Designing a minibinder against NPC intracellular cholesterol transporter 2

The binder covered a largely hydrophobic surface of the target, NPC intracellular cholesterol transporter 2, made of several strands and their neighbouring loops, with a few charged residues to one side. This 67-residue minibinder had three helices and touched the target mainly through the second, the third and the loop between them. All structures and binding effects described here were computed, not measured.

Target sequence: MLPAALMLLALSASALAQEVHFKDCGTSFGALKSVKVTPCIVQPCHLQKGQCYSVNVTFTSISDSKGSKAVVHGIVMGVPVAFAIPEPDGCKSGVKCPIEKDKTYNYVAKLPVQKSYPSIQLVVKWELRDDNDQGLFCWELPVQIE

Starting binder: QSLAAAFAAASPEDFARLLELAIEFARENGFKPFDPDGDWDEQFERTENQYRYSAEAFERYLRRRLQ

Structure prediction before any mutation:
Amino acid sequence: MLPAALMLLALSASALAQEVHFKDCGTSFGALKSVKVTPCIVQPCHLQKGQCYSVNVTFTSISDSKGSKAVVHGIVMGVPVAFAIPEPDGCKSGVKCPIEKDKTYNYVAKLPVQKSYPSIQLVVKWELRDDNDQGLFCWELPVQIE
Amino acid sequence: QSLAAAFAAASPEDFARLLELAIEFARENGFKPFDPDGDWDEQFERTENQYRYSAEAFERYLRRRLQ
Repeated sequence: MLPAALMLLALSASALAQEVHFKDCGTSFGALKSVKVTPCIVQPCHLQKGQCYSVNVTFTSISDSKGSKAVVHGIVMGVPVAFAIPEPDGCKSGVKCPIEKDKTYNYVAKLPVQKSYPSIQLVVKWELRDDNDQGLFCWELPVQIE
Repeated sequence: QSLAAAFAAASPEDFARLLELAIEFARENGFKPFDPDGDWDEQFERTENQYRYSAEAFERYLRRRLQ
């Protein structure tokens, strides 16, 4: 019993350690349920140049929408810089479109960190928008690029 | 059309250059980086205030530097 319980606790701790503390910048309180960044065991997340990270966002939609679009910025010392992600279409990122109001979805995307990036501290701002340019979720997360 | 957005879409090297220009602009305006050891509510509030100022001002800065 103890060995099996210890294994279950270890698996649970590993899963929980990938959830990050973030700022909810969305307009609808409670719509954004969780953000996971993989790998990120200890915050602030240290992102290695040349590595690609996985982002998993659980959210409940506030609107009906045929499509969705991800918009990402790196905020460097308060200065917003648009960041191109490989797949900006949320409907190709684990969200089954058309999106239905009050349904819960898992958005999964890649965050590539290129070797050419400078070593800096920045805040990642990640939005998913509906067909009317209304925010489905918004979160901000400080990261250190190394 | 936004100069910053066009830069960010062009290549990883162009995006890296844009980040360096953003750091330069921020330093000229006395902005400070997010301090993850500080109070996060205060840090995010400061970040958002600087963001609101910077969204238009940084575009003007880029036009001066690249024109």

Substitutions always refer to the binder. Each mutant was made from the best design so far and compared with it.

1. L19->Y + W40->M. In helix 2, L19 rested on target V81, P118 and I120; in helix 3, W40 covered target H21 and P142. The mutant was predicted to bind more weakly and was dropped. Tyrosine reached additional target residues, V76 and L122, but methionine lost P142, and nearby helix 2 contacts slipped. Crowding at 19 or lost aromatic surface at 40 could have been responsible.

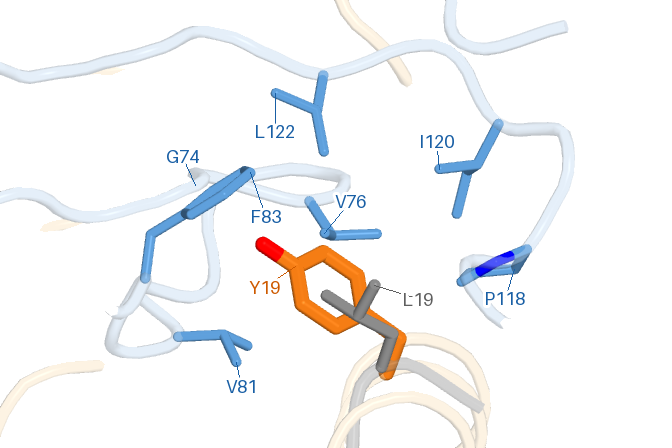
L19->Y near target V76, V81, P118, I120 and L122, with the old side chain gray, the new one orange and target residues blue. The close-ups each come from a single predicted structure, whose polar contacts are dashed; a bond that most other predictions lack is treated as absent in the text.

2. A26->V + P36->M. A26 in helix 2 touched target M77, and P36 in the loop touched target P44. The modelled interface deteriorated sharply. Valine added target V76 and methionine added P142, so their own contacts did not explain the result. A branched residue may have displaced the helix, or the loop may have needed proline's rigidity.

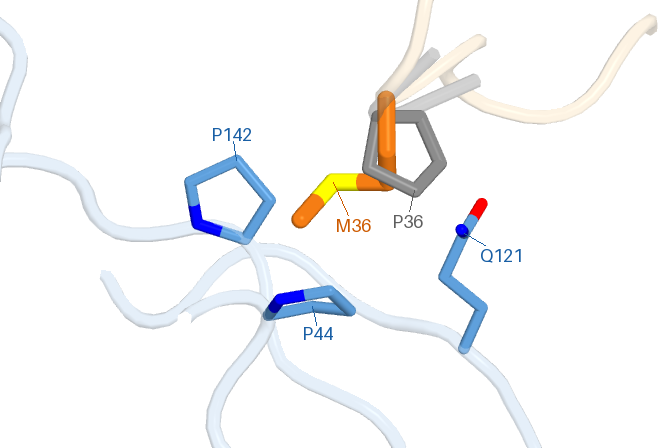
P36->M with target P44, Q121 and P142.

3. E13->P + F34->L. E13 in helix 2 grazed target S116. Loop residue F34 lay against target V123 and P142, its backbone hydrogen-bonded to Q121. Predicted affinity decreased. Leucine reached target L122 but lost P142 and the hydrogen bond, while proline made no lasting contact and may have disturbed the start of its helix.

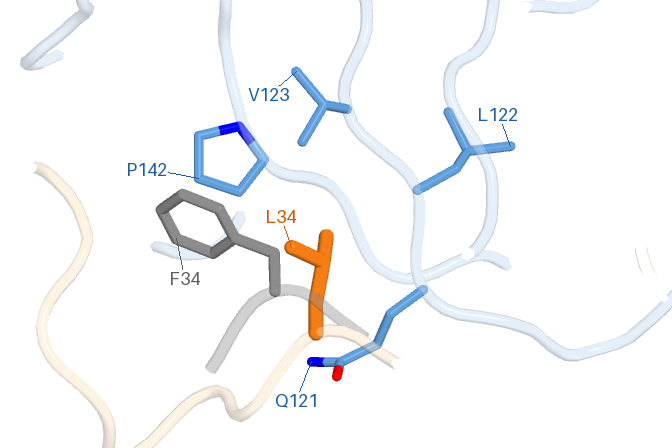
F34->L beside target Q121, L122, V123 and P142.

4. L19->K + F31->Y. L19 occupied the patch around target V81 and I120, and loop residue F31 leaned on target M77 and V79. The pair was predicted to be severely damaging. The mutant could not be placed reliably on the target, so its contacts were unknown. Putting a charge among nonpolar side chains was the likelier cause.

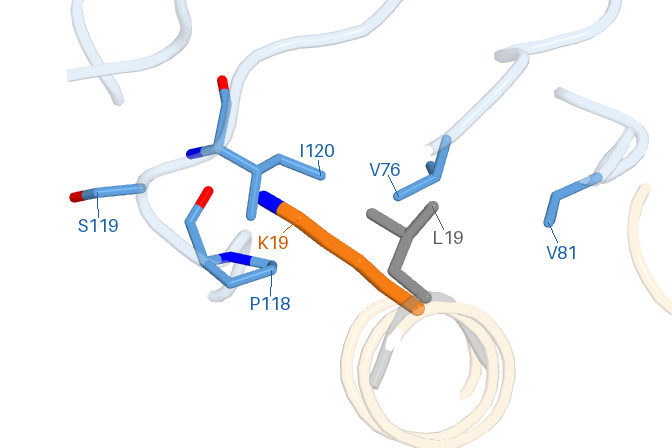
L19->K laid onto the earlier design's pose, near target V76, V81, P118 and I120.

5. F15->W + F44->Y. F15 in helix 2 contacted target V81, F83 and Y117; F44 in helix 3 contacted target K23, E140 and P142. Predicted binding hardly changed, and neither substitution was kept. Tryptophan traded target V81 for a hydrogen bond to the A82 backbone, and tyrosine lost only P142. Both sites apparently accepted another aromatic ring.

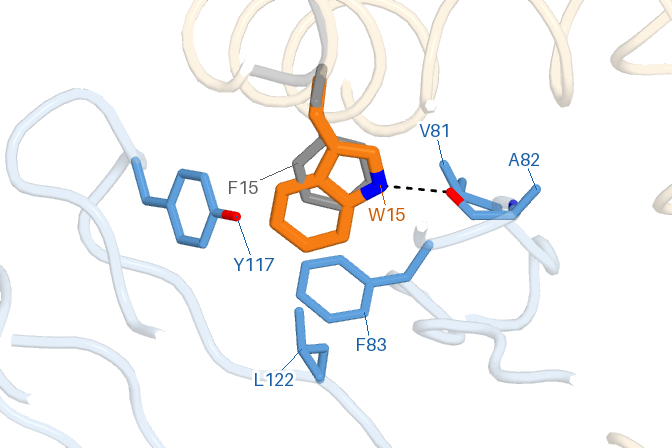
F15->W with target V81, A82, F83 and Y117.

6. P33->L + F34->Y. These loop neighbours touched target M77 and target Q121, V123 and P142, respectively. The mutant scored far below the best design so far. The binder shifted, and although leucine kept target M77, tyrosine exchanged all of phenylalanine's partners for Q144. The hydroxyl may have suited that nonpolar site poorly, or leucine may have reshaped the loop.

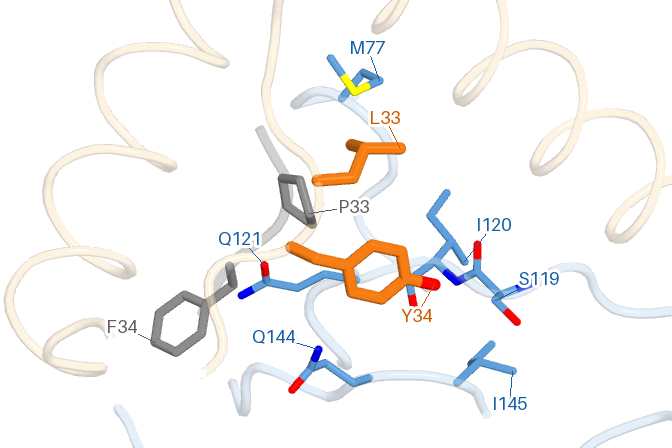
P33->L + F34->Y, with the old binder laid onto the new pose, near target M77, Q121 and Q144.

7. A16->F + F34->M. A16 in helix 2 sat against target S116 and Y117, while F34 held the loop on target Q121, V123 and P142. Predicted affinity fell steeply. The new phenylalanine met target P118 instead of alanine's partners, perhaps for lack of room. Methionine preserved the backbone hydrogen bond but lost target V123, suggesting that a flexible chain replaced the ring poorly.

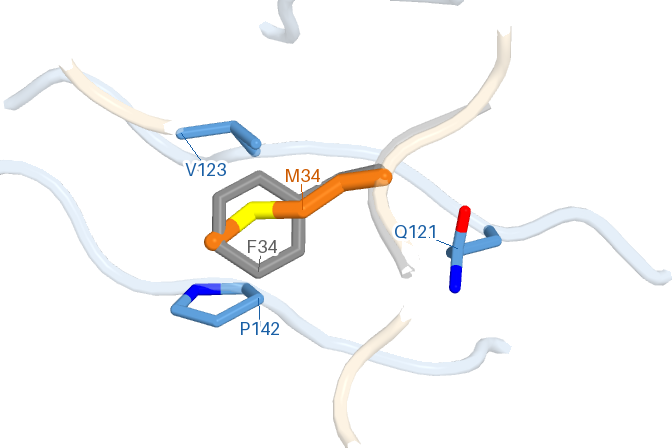
F34->M beside target Q121, V123 and P142.

8. L3->A + L18->A. L3 in helix 1 had no regular target partner, and L18 in helix 2 touched target V81. The pair was predicted to be tolerated, without gain, and was not retained. A3 stayed off the interface and A18 only brushed target V81, so neither leucine seemed essential.

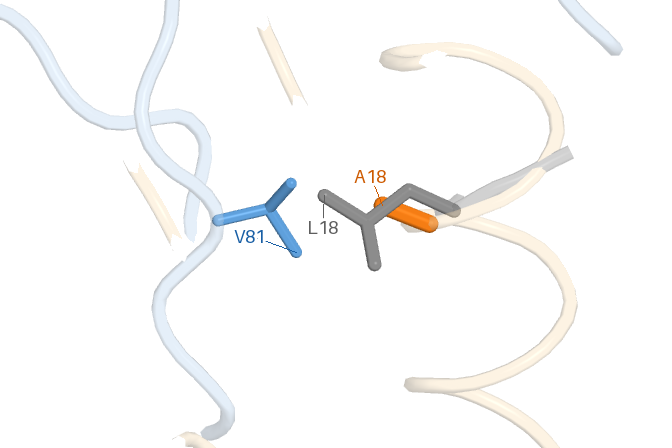
L18->A next to target V81.

9. A16->Y + P36->Q. Alanine lay against target S116 and Y117, and proline against target P44. The mutant was predicted to bind more weakly. Tyrosine, like phenylalanine before it, contacted target P118 instead, while glutamine added Q121 and P142. This again suggested limited room at 16 or a need for rigidity at 36, without separating the two.

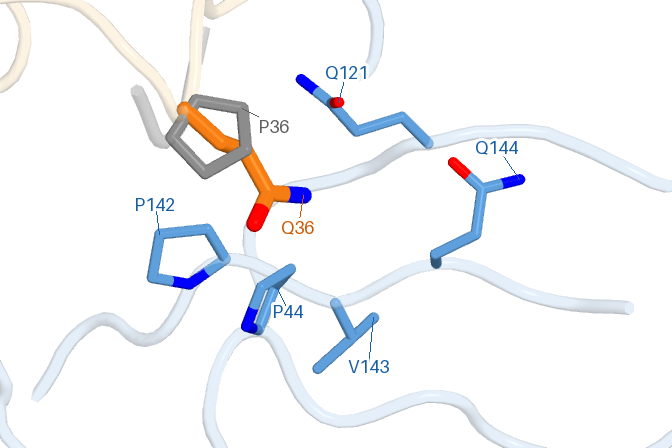
P36->Q with target P44, Q121, P142 and Q144.

10. W40->F + A55->T. In helix 3, W40 covered target H21 and P142, and A55 just reached target P80. The modelled interface deteriorated greatly. Phenylalanine kept both partners, threonine had none, and binder S54 lost its hydrogen bond to the target G78 backbone. The smaller ring may have covered too little, or branched threonine may have unsettled the helix.

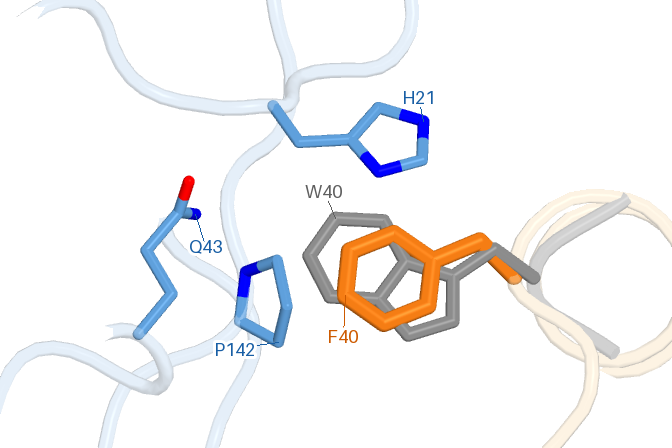
W40->F near target H21, Q43 and P142.

11. A26->G + P33->A. Both original residues touched target M77. Predicted affinity was essentially unchanged, and the starting design remained the best design so far. Glycine only skimmed target M77, and alanine met Q121 instead. Small side chains seemed sufficient here, even though binder F34 lost its backbone hydrogen bond.

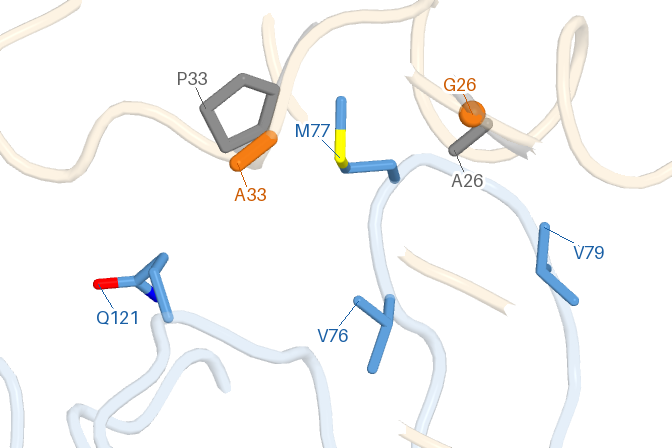
A26->G + P33->A with target V76, M77, V79 and Q121.

12. E20->L + F31->Y. E20 in helix 2 made no consistent target contact, while F31 rested on target M77 and V79. The mutant was predicted to bind more tightly, and both substitutions were carried forward. Leucine reached target P118, plausibly extending the hydrophobic face of the helix, and tyrosine added G78 to the ring's existing partners. Elsewhere, binder R27 met target M77 and binder D41 formed a salt bridge with target K23. The credit could not be divided, but this result pointed to lysine as the problem in mutant 4.

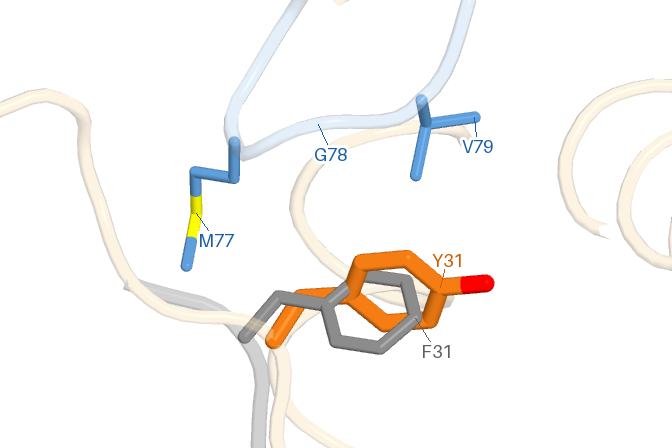
F31->Y beside target M77, G78 and V79.

13. A8->L + P12->K. A8 in helix 1 touched target A82, and P12, near the start of helix 2, touched target Q114. The pair was predicted to be damaging. Lysine kept target Q114, but leucine lost A82, and the new salt bridge disappeared. Leucine may have been too bulky, or proline may have helped set the turn between the helices.

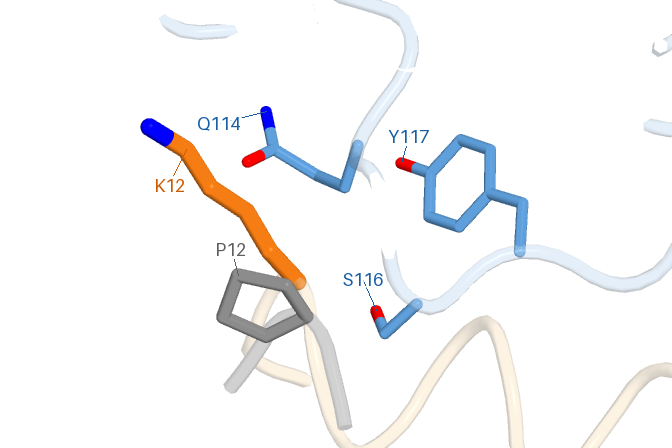
P12->K near target Q114, S116 and Y117.

14. E13->K + F44->P. E13 now rested on target S116, and F44 on target K23, V123, E140 and P142. Predicted affinity decreased. Lysine scarcely reached target S116, and proline made no stable contact. Removing a well-packed ring while putting proline into a helix probably accounted for most of the loss.

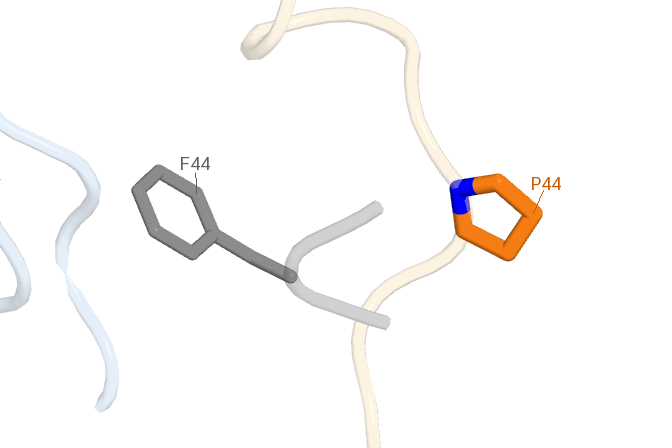
F44->P, with the old binder laid onto the new pose and no target residue close enough to draw.

15. I23->M + P33->A. I23 in helix 2 contacted target V76 and I120, and P33 contacted target M77. The mutant scored level with the best design so far and was set aside. Methionine kept both partners, apparently an equivalent hydrophobic filling, while alanine's fainter contact again suggested that this proline was dispensable.

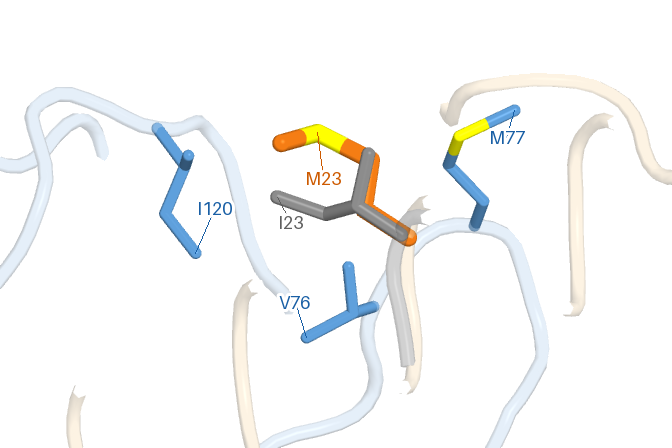
I23->M with target V76, M77 and I120.

16. A5->P + L18->K. A5 in helix 1 grazed target A82, and L18 touched target V81. Predicted binding weakened. Proline had no steady partner, lysine hardly met target V81, and the salt bridge to target K23 was lost. Since alanine had been tolerated at 18, lysine's charge or proline's distortion of helix 1 seemed likelier causes than the missing leucine.

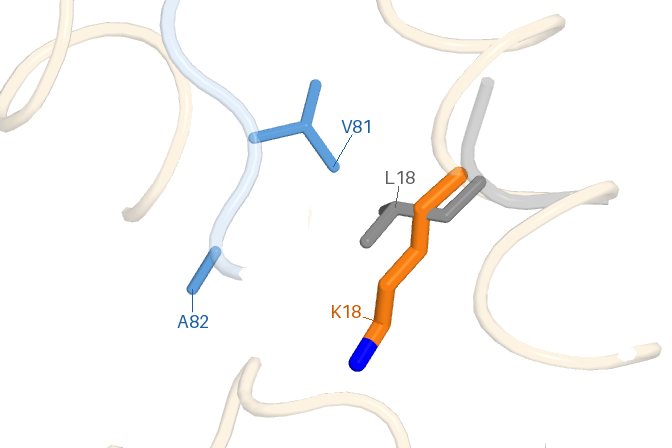
L18->K beside target V81 and A82.

17. I23->M + T47->I. I23 lay on target V76 and I120, and T47 in helix 3 on target I75. The modelled interface improved, and this became the best design so far. Both new residues kept the same partners, while binder W40 gained target F22 and binder F44 lost target P142. Because I23->M had appeared in a neutral mutant, T47->I was the likelier contributor, replacing a hydroxyl with hydrocarbon against a nonpolar neighbour.

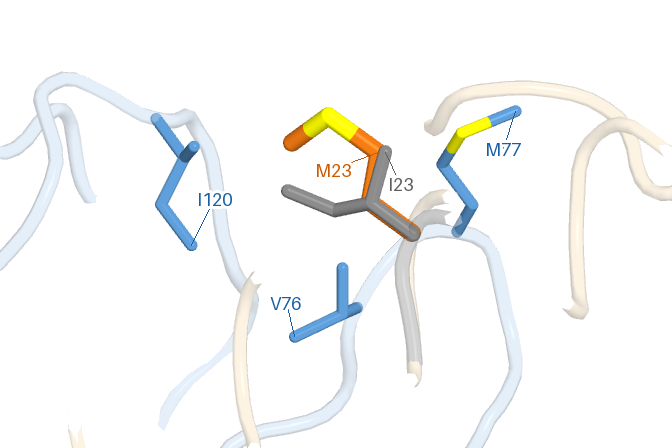
I23->M near target V76, M77 and I120.

18. W40->E + Q43->N. W40 spanned target H21, F22 and P142, whereas binder Q43, also in helix 3, had no regular partner. The mutant was predicted to bind more weakly and was discarded. Glutamate hydrogen-bonded to target H21 but lost F22 and P142, and asparagine stayed off the interface. One polar bond probably could not replace tryptophan's broad surface.

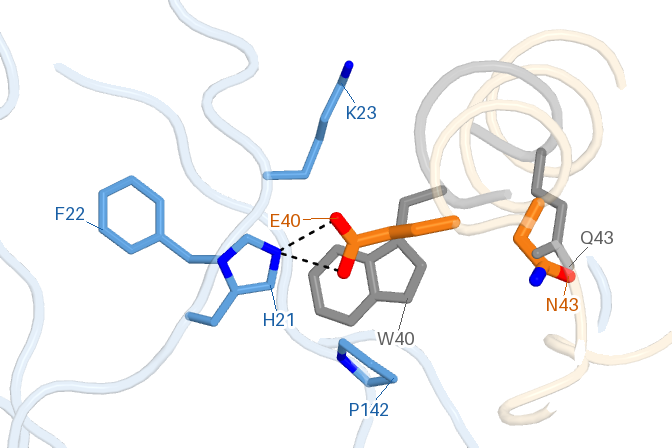
W40->E + Q43->N with target H21, F22, K23 and P142.

The best design overall was mutant 17, carrying E20->L + I23->M + F31->Y + T47->I. It was predicted to bind more tightly than the start, with a confidently modelled interface.

Final binder: QSLAAAFAAASPEDFARLLLLAMEFARENGYKPFDPDGDWDEQFERIENQYRYSAEAFERYLRRRLQ

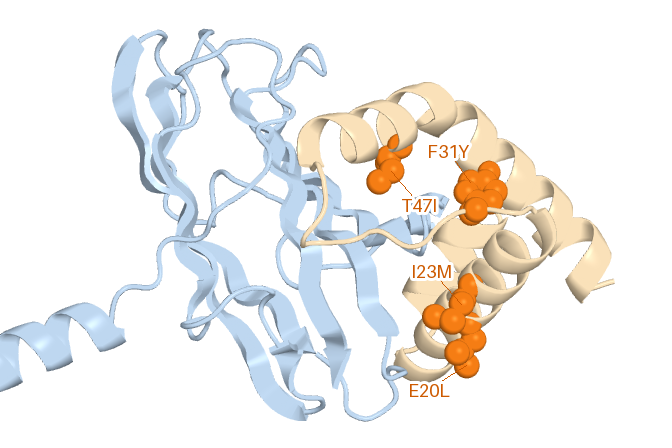
The final complex, with the target pale blue, the binder pale orange and side chains that differ from the start as orange spheres.

The predictions favored a continuous hydrophobic face on binder helix 2: an aromatic at 15 against target F83 and Y117, leucines at 19 and 20 around target P118, and methionine or isoleucine at 23 against target V76 and I120. In the loop, they favored Y31 along target M77 to V79 and F34 on target V123 and P142. Helix 3 did best with W40 over target H21, F22 and P142, an aromatic at 44, and isoleucine at 47 against target I75. Binder D41 and E48 supplied salt bridges to target K23 and K125, though neither was varied.

Because substitutions came in pairs, the cautions are inferences. The predictions favored keeping binder positions 8, 16, 26 and 55 small and retaining P12, F34, P36 and W40. They argued against charges at 18, 19 or 40, new prolines in helices, and enlarging a side chain merely to touch more of the target.